# Side-chain swaps in a minibinder against a tail completion protein

The target was a tail completion protein from unclassified Caudoviricetes.

Target sequence: MDRRLALHEKLLEILGSDKVYYQPLPSFKLSYPCIVYERHPGDPMYADNLKYIKANRFQVTLIARHPEDPTRTKIEDLLFSRHESRLVADNLYHDIFDVYY

Starting minibinder: NNFSIEKVSLEAEGDRLYVKDEKGNRIATLKAKDDIIVVTPSEDSGLSKIELFMIPIRIVFLANDEGFFVEKLKSKEGMKEMVKVLQKKLEELQ

Structure prediction before any mutation:
Amino acid sequence: MDRRLALHEKLLEILGSDKVYYQPLPSFKLSYPCIVYERHPGDPMYADNLKYIKANRFQVTLIARHPEDPTRTKIEDLLFSRHESRLVADNLYHDIFDVYY
Amino acid sequence: NNFSIEKVSLEAEGDRLYVKDEKGNRIATLKAKDDIIVVTPSEDSGLSKIELFMIPIRIVFLANDEGFFVEKLKSKEGMKEMVKVLQKKLEELQ
């Protein structure tokens, strides 16, 4: 299975709605909560010196009106997910994750 | 790629980090408040809402790859160091 499509389906499950967007067009109007993600140009993760795990690196952003939207912890619970930062713009909370999938 | 950052530059001034377009216009301001990065987009940038939030997000990813954290935004010295390293990295993307 394409790793991006696999991640997309996982994010749909995590969010519980269809508001998951891969590299949306600039004119697209978002509604919240939503997840926006894109590929990160970094190298695939090397998980073990004795094995290669082929993983793509994604930048995943949760955008929510509520600072404690429960989606944040579900994204953190992904096996290779790291919360990088929280940004606030226009009274919206953007939680940014580095995800290998 | 509607999220490209190769055409922006950075400027540190006081307690703020400014993101500038290729003409030097400030399109967004980043400032640390505790552990949160507060982003203030320019009203007059001509950029969509998606572009205005995705540019700062990509800058944060670059900062984290270089070991820069929100703490660097809290000091004048840290911000200047971060701008030097990030600006060099942005130029490498061109």

All structures here were computed, as was every judgement that a swap strengthened, weakened or maintained binding; none was measured.

## The paired strand and the neighbouring helix

The first step combined I36W, V39F and P56K, which together were expected to reduce affinity greatly relative to the parent, the best design so far. The parent's strand residue I36 lay against target R86 and V88, while V39 touched L87 and shared a backbone hydrogen bond with V88. Binder P56, in the helix, only grazed L87. The variant could not be placed reliably on the target, and the added bulk and new charge could not be judged separately.

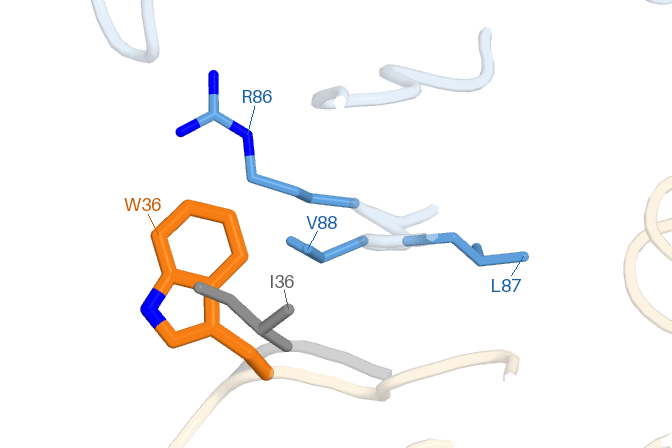
Binder I36W laid onto the parent's pose near target R86, L87 and V88, with the old side chain gray, the new one orange and target residues blue. The close-ups each come from a single predicted structure, whose polar contacts are dashed; the discussion ignores those that don't recur across predictions.

The second step, I57R, was also expected to reduce affinity sharply. From the binder's helix, I57 had rested on target H94 and I96. No dependable complex emerged with arginine, probably because a long, charged side chain was poorly suited to this largely nonpolar contact.

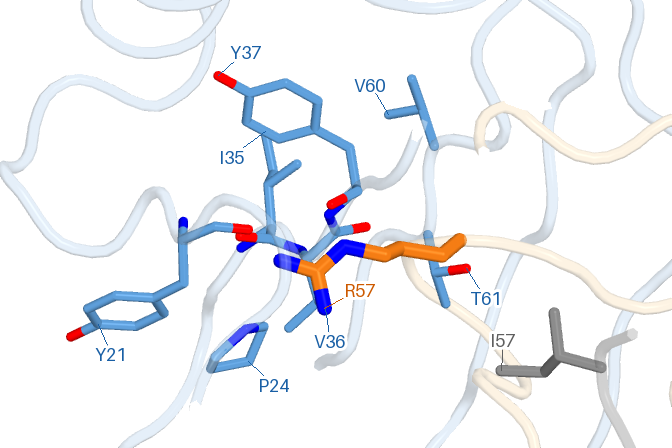
Binder I57R superimposed on the parent's pose, with target residues including V36, Y37 and T61.

Pairing F61W with N64P in the third step brought a large expected drop in affinity. Binder F61 had spread across target H40, Q59, E84, I96 and D98, and N64 had hydrogen-bonded to E84. Tryptophan might have crowded the site, or proline might have disrupted the helix, but the modelled binding mode was too uncertain to tell.

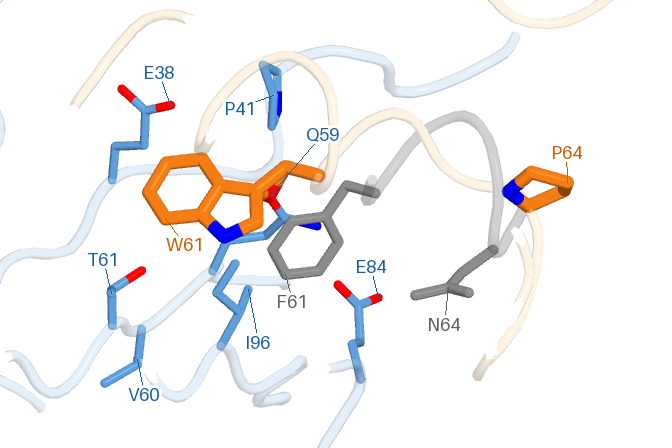
Binder F61W and N64P with target residues including Q59, E84 and I96.

In the fourth step, V60S alone was expected to reduce affinity substantially. The binder's valine had sat against target L87 and I96, and the serine variant found no convincing position. A small hydroxyl-bearing side chain presumably covered these hydrocarbon groups too poorly.

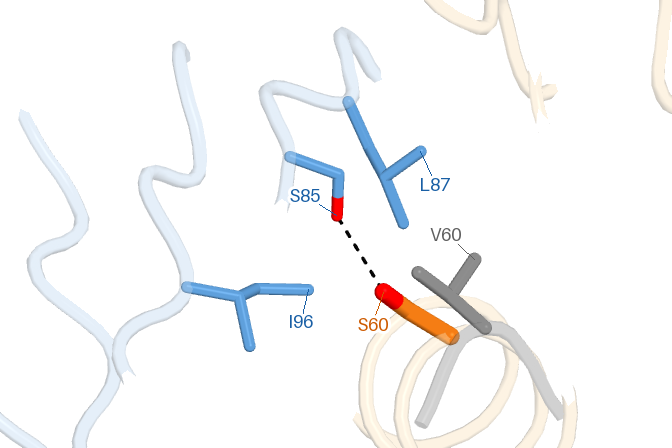
Binder V60S beside target S85, L87 and I96.

Much lower affinity was likewise expected from the fifth step, F61Q. Although several target neighbours of the binder's ring were polar, including Q59, E84 and D98, glutamine yielded no credible complex. Its flexible amide side chain may have given up the ring's packing without finding a well-placed hydrogen-bond partner.

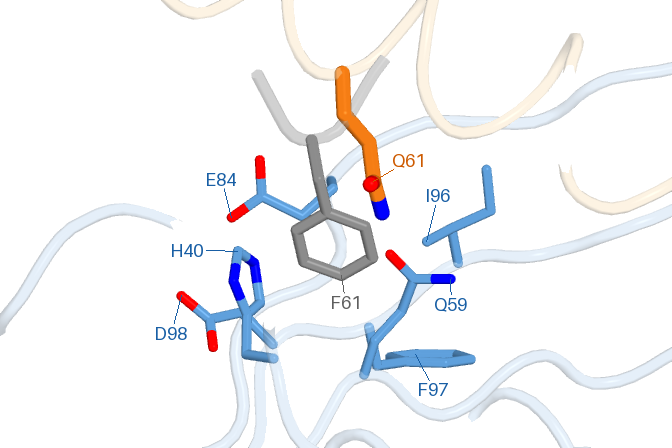
Binder F61Q among target H40, Q59, E84, I96 and D98.

## The strand, the helix and the target's proline-containing loop

The sixth step joined I37L and I50V and was expected to reduce affinity markedly. Binder I37 had made backbone hydrogen bonds to target R86 and V88 while touching L87. Binder I50, early in the helix, had nestled among P24, P26, F28 and L30 of a target loop. Leucine favours strands less than isoleucine does, and valine has a shorter reach, so either might explain why the complex became uncertain.

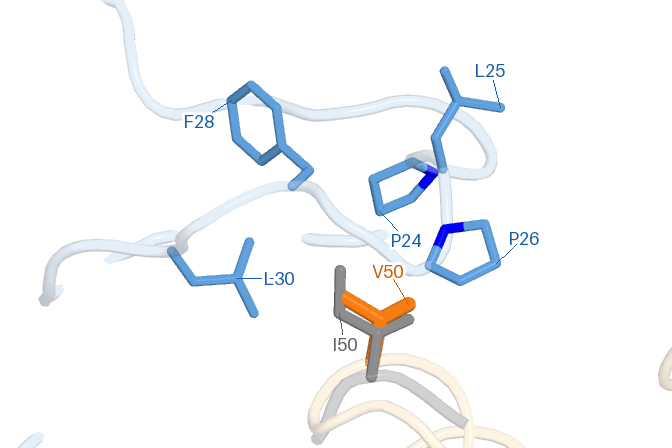
Binder I50V against target P24, P26, F28 and L30.

I37E, the seventh step, was expected to reduce affinity, though less severely than the preceding swaps. Glutamate retained the backbone groups needed for pairing with target R86 and V88, yet the binder's placement was unreliable. A carboxylate probably made a poor neighbour for target L87, where isoleucine had offered a nonpolar surface.

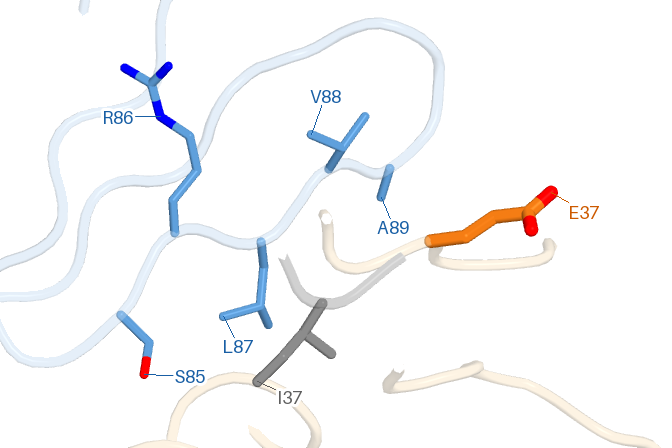
Binder I37E overlaid on the parent's pose along target residues S85 to A89.

For the eighth step, F3Y with I50W, the expectation was a steep fall in affinity. Near the binder's N terminus, F3 had touched target Q23, P24 and E38. Tyrosine added only a hydroxyl there, whereas tryptophan put a much larger ring where binder I50 had met the target loop. Crowding was plausible, but neither swap was isolated and no trustworthy structure resulted.

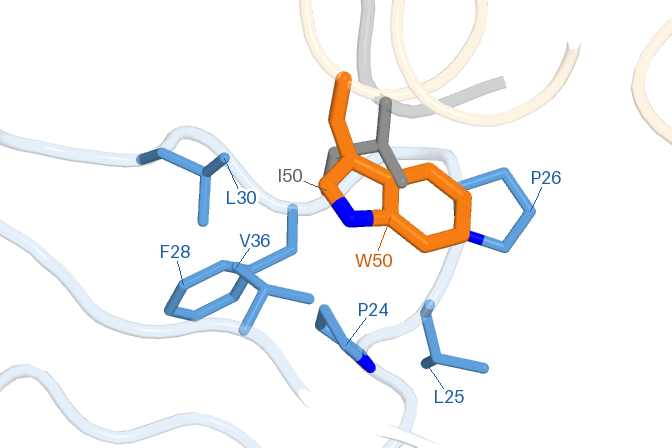
Binder I50W with target P24, P26, F28, L30 and V36.

The ninth step, R58L, was expected to reduce affinity heavily. The binder's helix residue R58 had formed a salt bridge with target E38. Leucine could not pair with that carboxylate, which may explain why the variant lacked a well-defined binding mode.

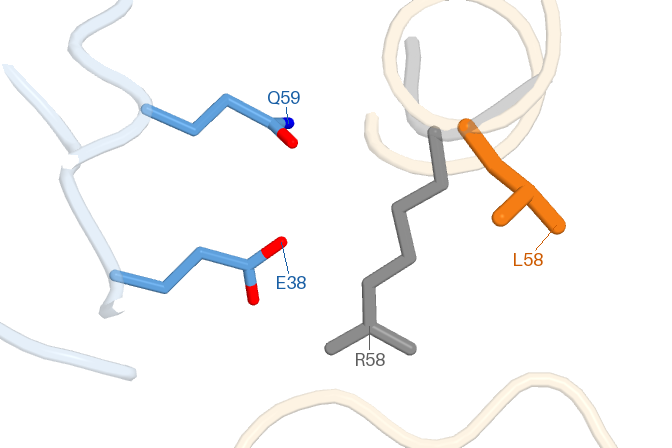
Binder R58L placed on the parent's pose beside target E38 and Q59.

Together, F3Y, I37M and N64V were expected to reduce affinity by a wide margin in the tenth step. Methionine replaced the binder's branched strand residue beside target L87 with a flexible one, and valine removed the amide that had bonded to target E84. With no reliable complex, these effects could not be disentangled from that of the N-terminal tyrosine.

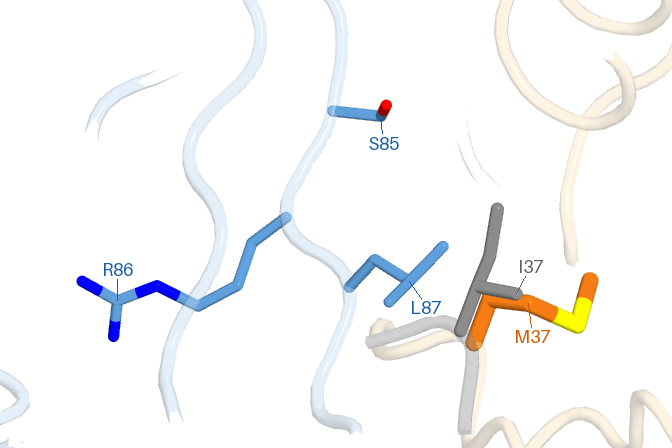
Binder I37M next to target S85, R86 and L87.

The eleventh step made V38S and V39I, at a large expected cost in affinity. Binder V38 had only brushed target V88, whereas V39 joined the backbone pairing and touched L87. Serine might have weakened the binder's own strand, or isoleucine might have been too large. The variant's position on the target remained unresolved.

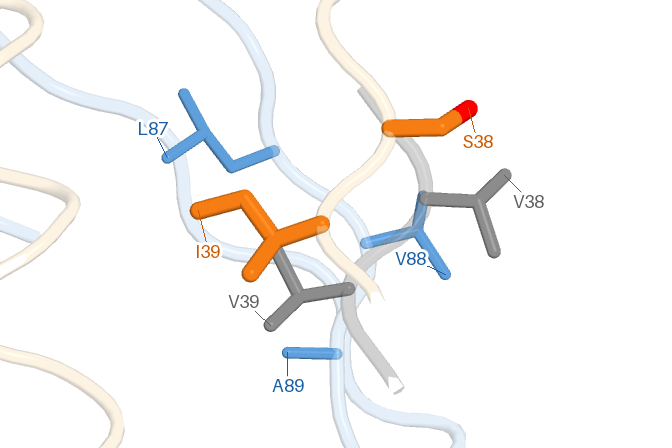
Binder V39I and V38S opposite target L87, V88 and A89.

F3V and V38A, the twelfth step, were expected to reduce affinity strongly as well. Both shrank a binder side chain, one removing the ring beside target Q23, P24 and E38, the other trimming a strand residue with little target contact. Lost packing or a less stable strand could have been responsible, but the predicted complex was too doubtful to distinguish them.

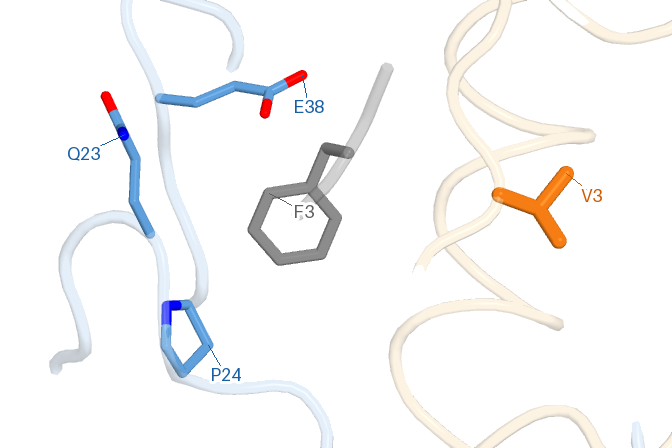
Binder F3V mapped onto the parent's pose near target Q23, P24 and E38.

## Side chains along target residues R86 to V88

The thirteenth step, I36Y, was expected to enhance affinity greatly, and the variant became the parent. Binder Y36 lay against the same target residues as the isoleucine, R86 and V88. Its flat ring may have fitted better along the arginine while still covering the valine. Elsewhere, binder K49 lost its salt bridge to target D90, F61 stopped touching target E84, and N64 lost its hydrogen bond to that glutamate, so the contacts alone did not explain the gain. Because I36W had been accompanied by other swaps, it had not ruled out an aromatic residue here.

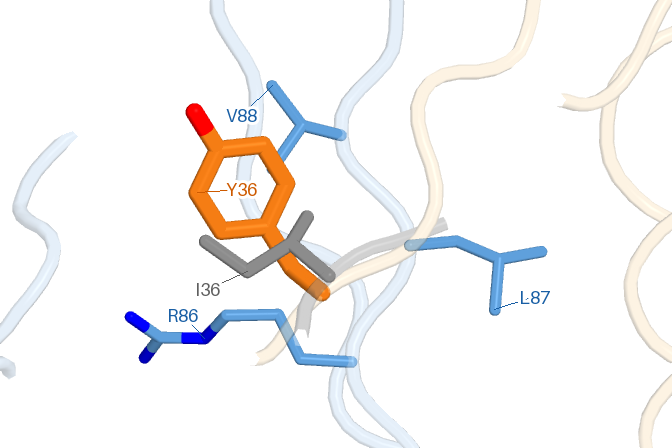
Binder I36Y against target R86, L87 and V88.

On this new parent, V39L in the fourteenth step was expected to reduce affinity drastically. Binder V39 had touched target L87 and bonded through its backbone to V88, but leucine gave no dependable complex. Phenylalanine and isoleucine had also appeared here in poorly performing combinations, consistent with a position that had little room for anything larger than valine.

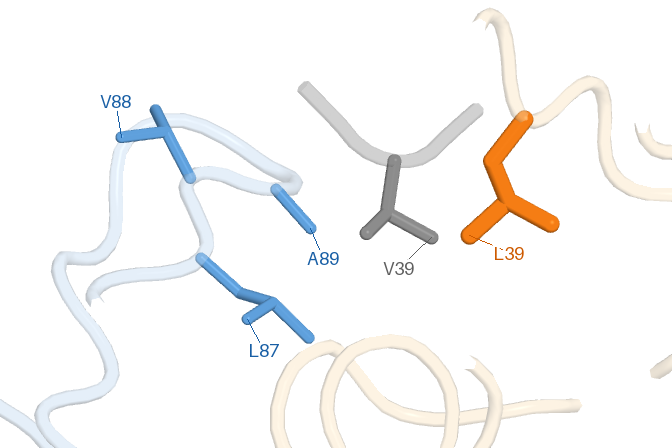
Binder V39L laid over the parent's pose beside target L87, V88 and A89.

The fifteenth step combined I37N, R58F and V60H, with a large expected reduction in affinity and no credible placement on the target. Binder positions 37 and 60 both became more polar beside target L87, and position 58 lost the charge that had paired with target E38. Each position had already proved sensitive to a single swap, so any of them could have contributed.

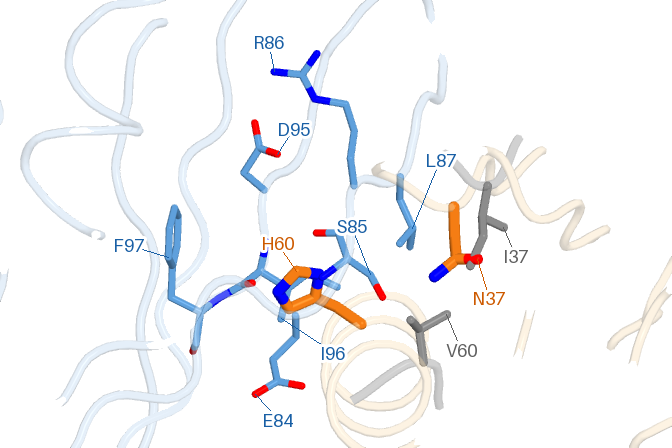
Binder V60H and I37N on the parent's pose, with target residues including R86, L87 and I96.

## The helix face and its flanking loops

I50L and F61T, made in the sixteenth step, were expected to enhance affinity, and both were carried forward. Binder L50 kept target P24, P26 and L30 but no longer reached F28. Binder T61 retained H40 and Q59 and gained P41, giving up the ring's contacts with target R57, I96 and D98. Binder D65 also came against H40, while S48 ceased packing against P26.

Leucine may have suited the helix while preserving isoleucine's volume, unlike valine or tryptophan. Compact threonine may have let the helix settle near target H40 and P41 in a way that the longer glutamine or bulky tryptophan could not. Neither swap was tested alone, so the credit belonged to the pair.

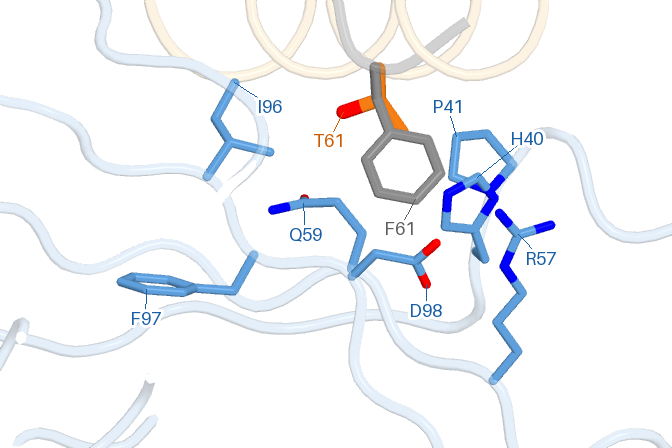
Binder F61T with target residues including H40, P41, Q59 and I96.

The seventeenth step introduced F3Y, F53I and D65N, which were expected to enhance affinity and together gave the next parent. Binder F3 had by then lost any persistent target contact, whereas Y3 lay against target P24 and P26 and hydrogen-bonded to the P24 backbone. In the helix, F53 had touched target A89, L92 and H94; I53 kept only H94, which binder I57 no longer touched. Binder N65 stayed against target H40 and replaced the aspartate's salt bridge to target R57 with a hydrogen bond.

Anchoring the N terminus was a plausible source of the gain, since aromatic rings pack well on prolines. However, F3Y had also appeared in two unfavourable combinations, and its individual effect was never established.

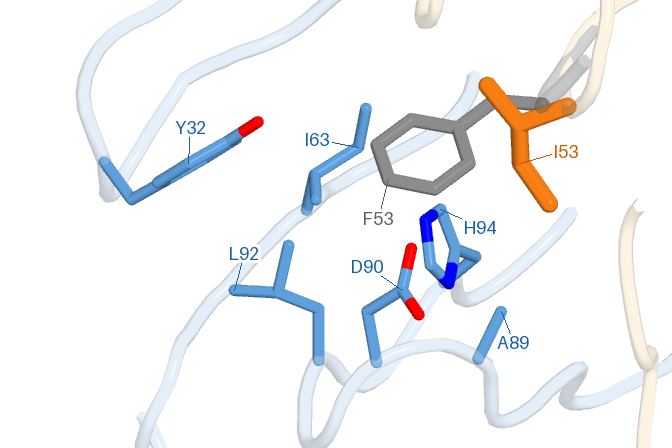
Binder F53I near target residues including A89, L92 and H94.

In the eighteenth step, Y3E, I57M and F69Y were expected to reduce affinity, and the parent was retained. Binder E3 made no lasting contact, forfeiting the tyrosine's hold on target P24 and P26. Binder M57 extended beyond target I96 to T61, L87 and H94, while Y69, in a binder loop, added a hydrogen bond to its existing contact with target E84. The binder's own T61 gained a hydrogen bond to target Q59, but binder N2 left P26 and V60 left I96. The looser N terminus may have outweighed the additions, although the swaps were not separated.

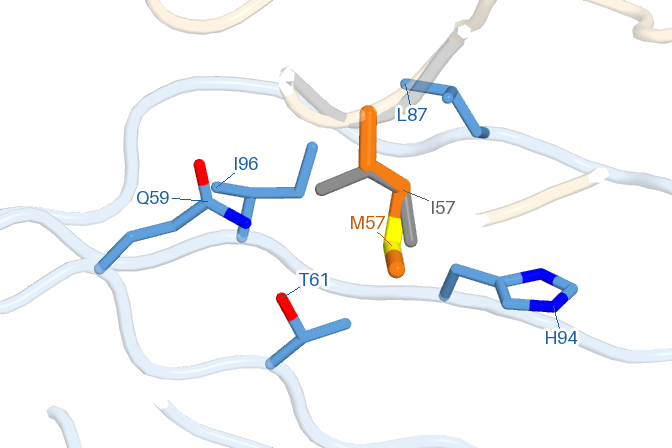
Binder I57M among target Q59, T61, L87, H94 and I96.

## What the target asks of a binder

The best design came from the seventeenth step and carried F3Y, I36Y, I50L, F53I, F61T and D65N. Its interface was modelled with confidence, and its expected affinity was far above that of the starting design.

Final sequence: NNYSIEKVSLEAEGDRLYVKDEKGNRIATLKAKDDYIVVTPSEDSGLSKLELIMIPIRIVTLANNEGFFVEKLKSKEGMKEMVKVLQKKLEELQ

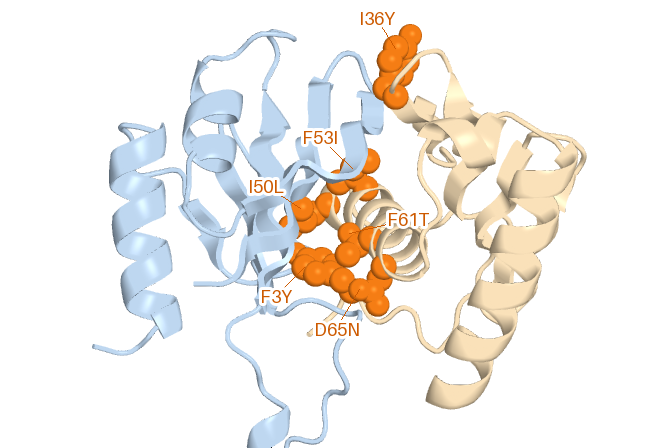
The whole final complex, with the target pale blue, the binder pale orange and side chains that differ from the start shown as orange spheres.

The predictions favoured a binder strand paired with the backbone of target R86 and V88, holding isoleucine at binder position 37 and valine at 39 against L87. Tyrosine at binder position 36, over R86 and V88, was the only improvement traced to a single swap. On the helix, they favoured nonpolar I57 and V60 against the patch formed by target L87 and I96, and the positive charge of R58 opposite target E38.

Support for the other preferences came from combined swaps. Binder Y3 and a medium-sized aliphatic residue, L50, covered the target loop around P24, P26 and L30, and binder I53 met H94. Compact T61 and the neutral amide of N65 suited the more polar region around target H40, P41, R57 and Q59.

The predictions argued against charge at binder positions 37 and 57, serine at 60, glutamine at 61, enlargement of V39 and removal of R58. Additional contacts were not a sufficient guide, since predicted affinity rose in some designs that lost salt bridges and fell in one that gained hydrogen bonds.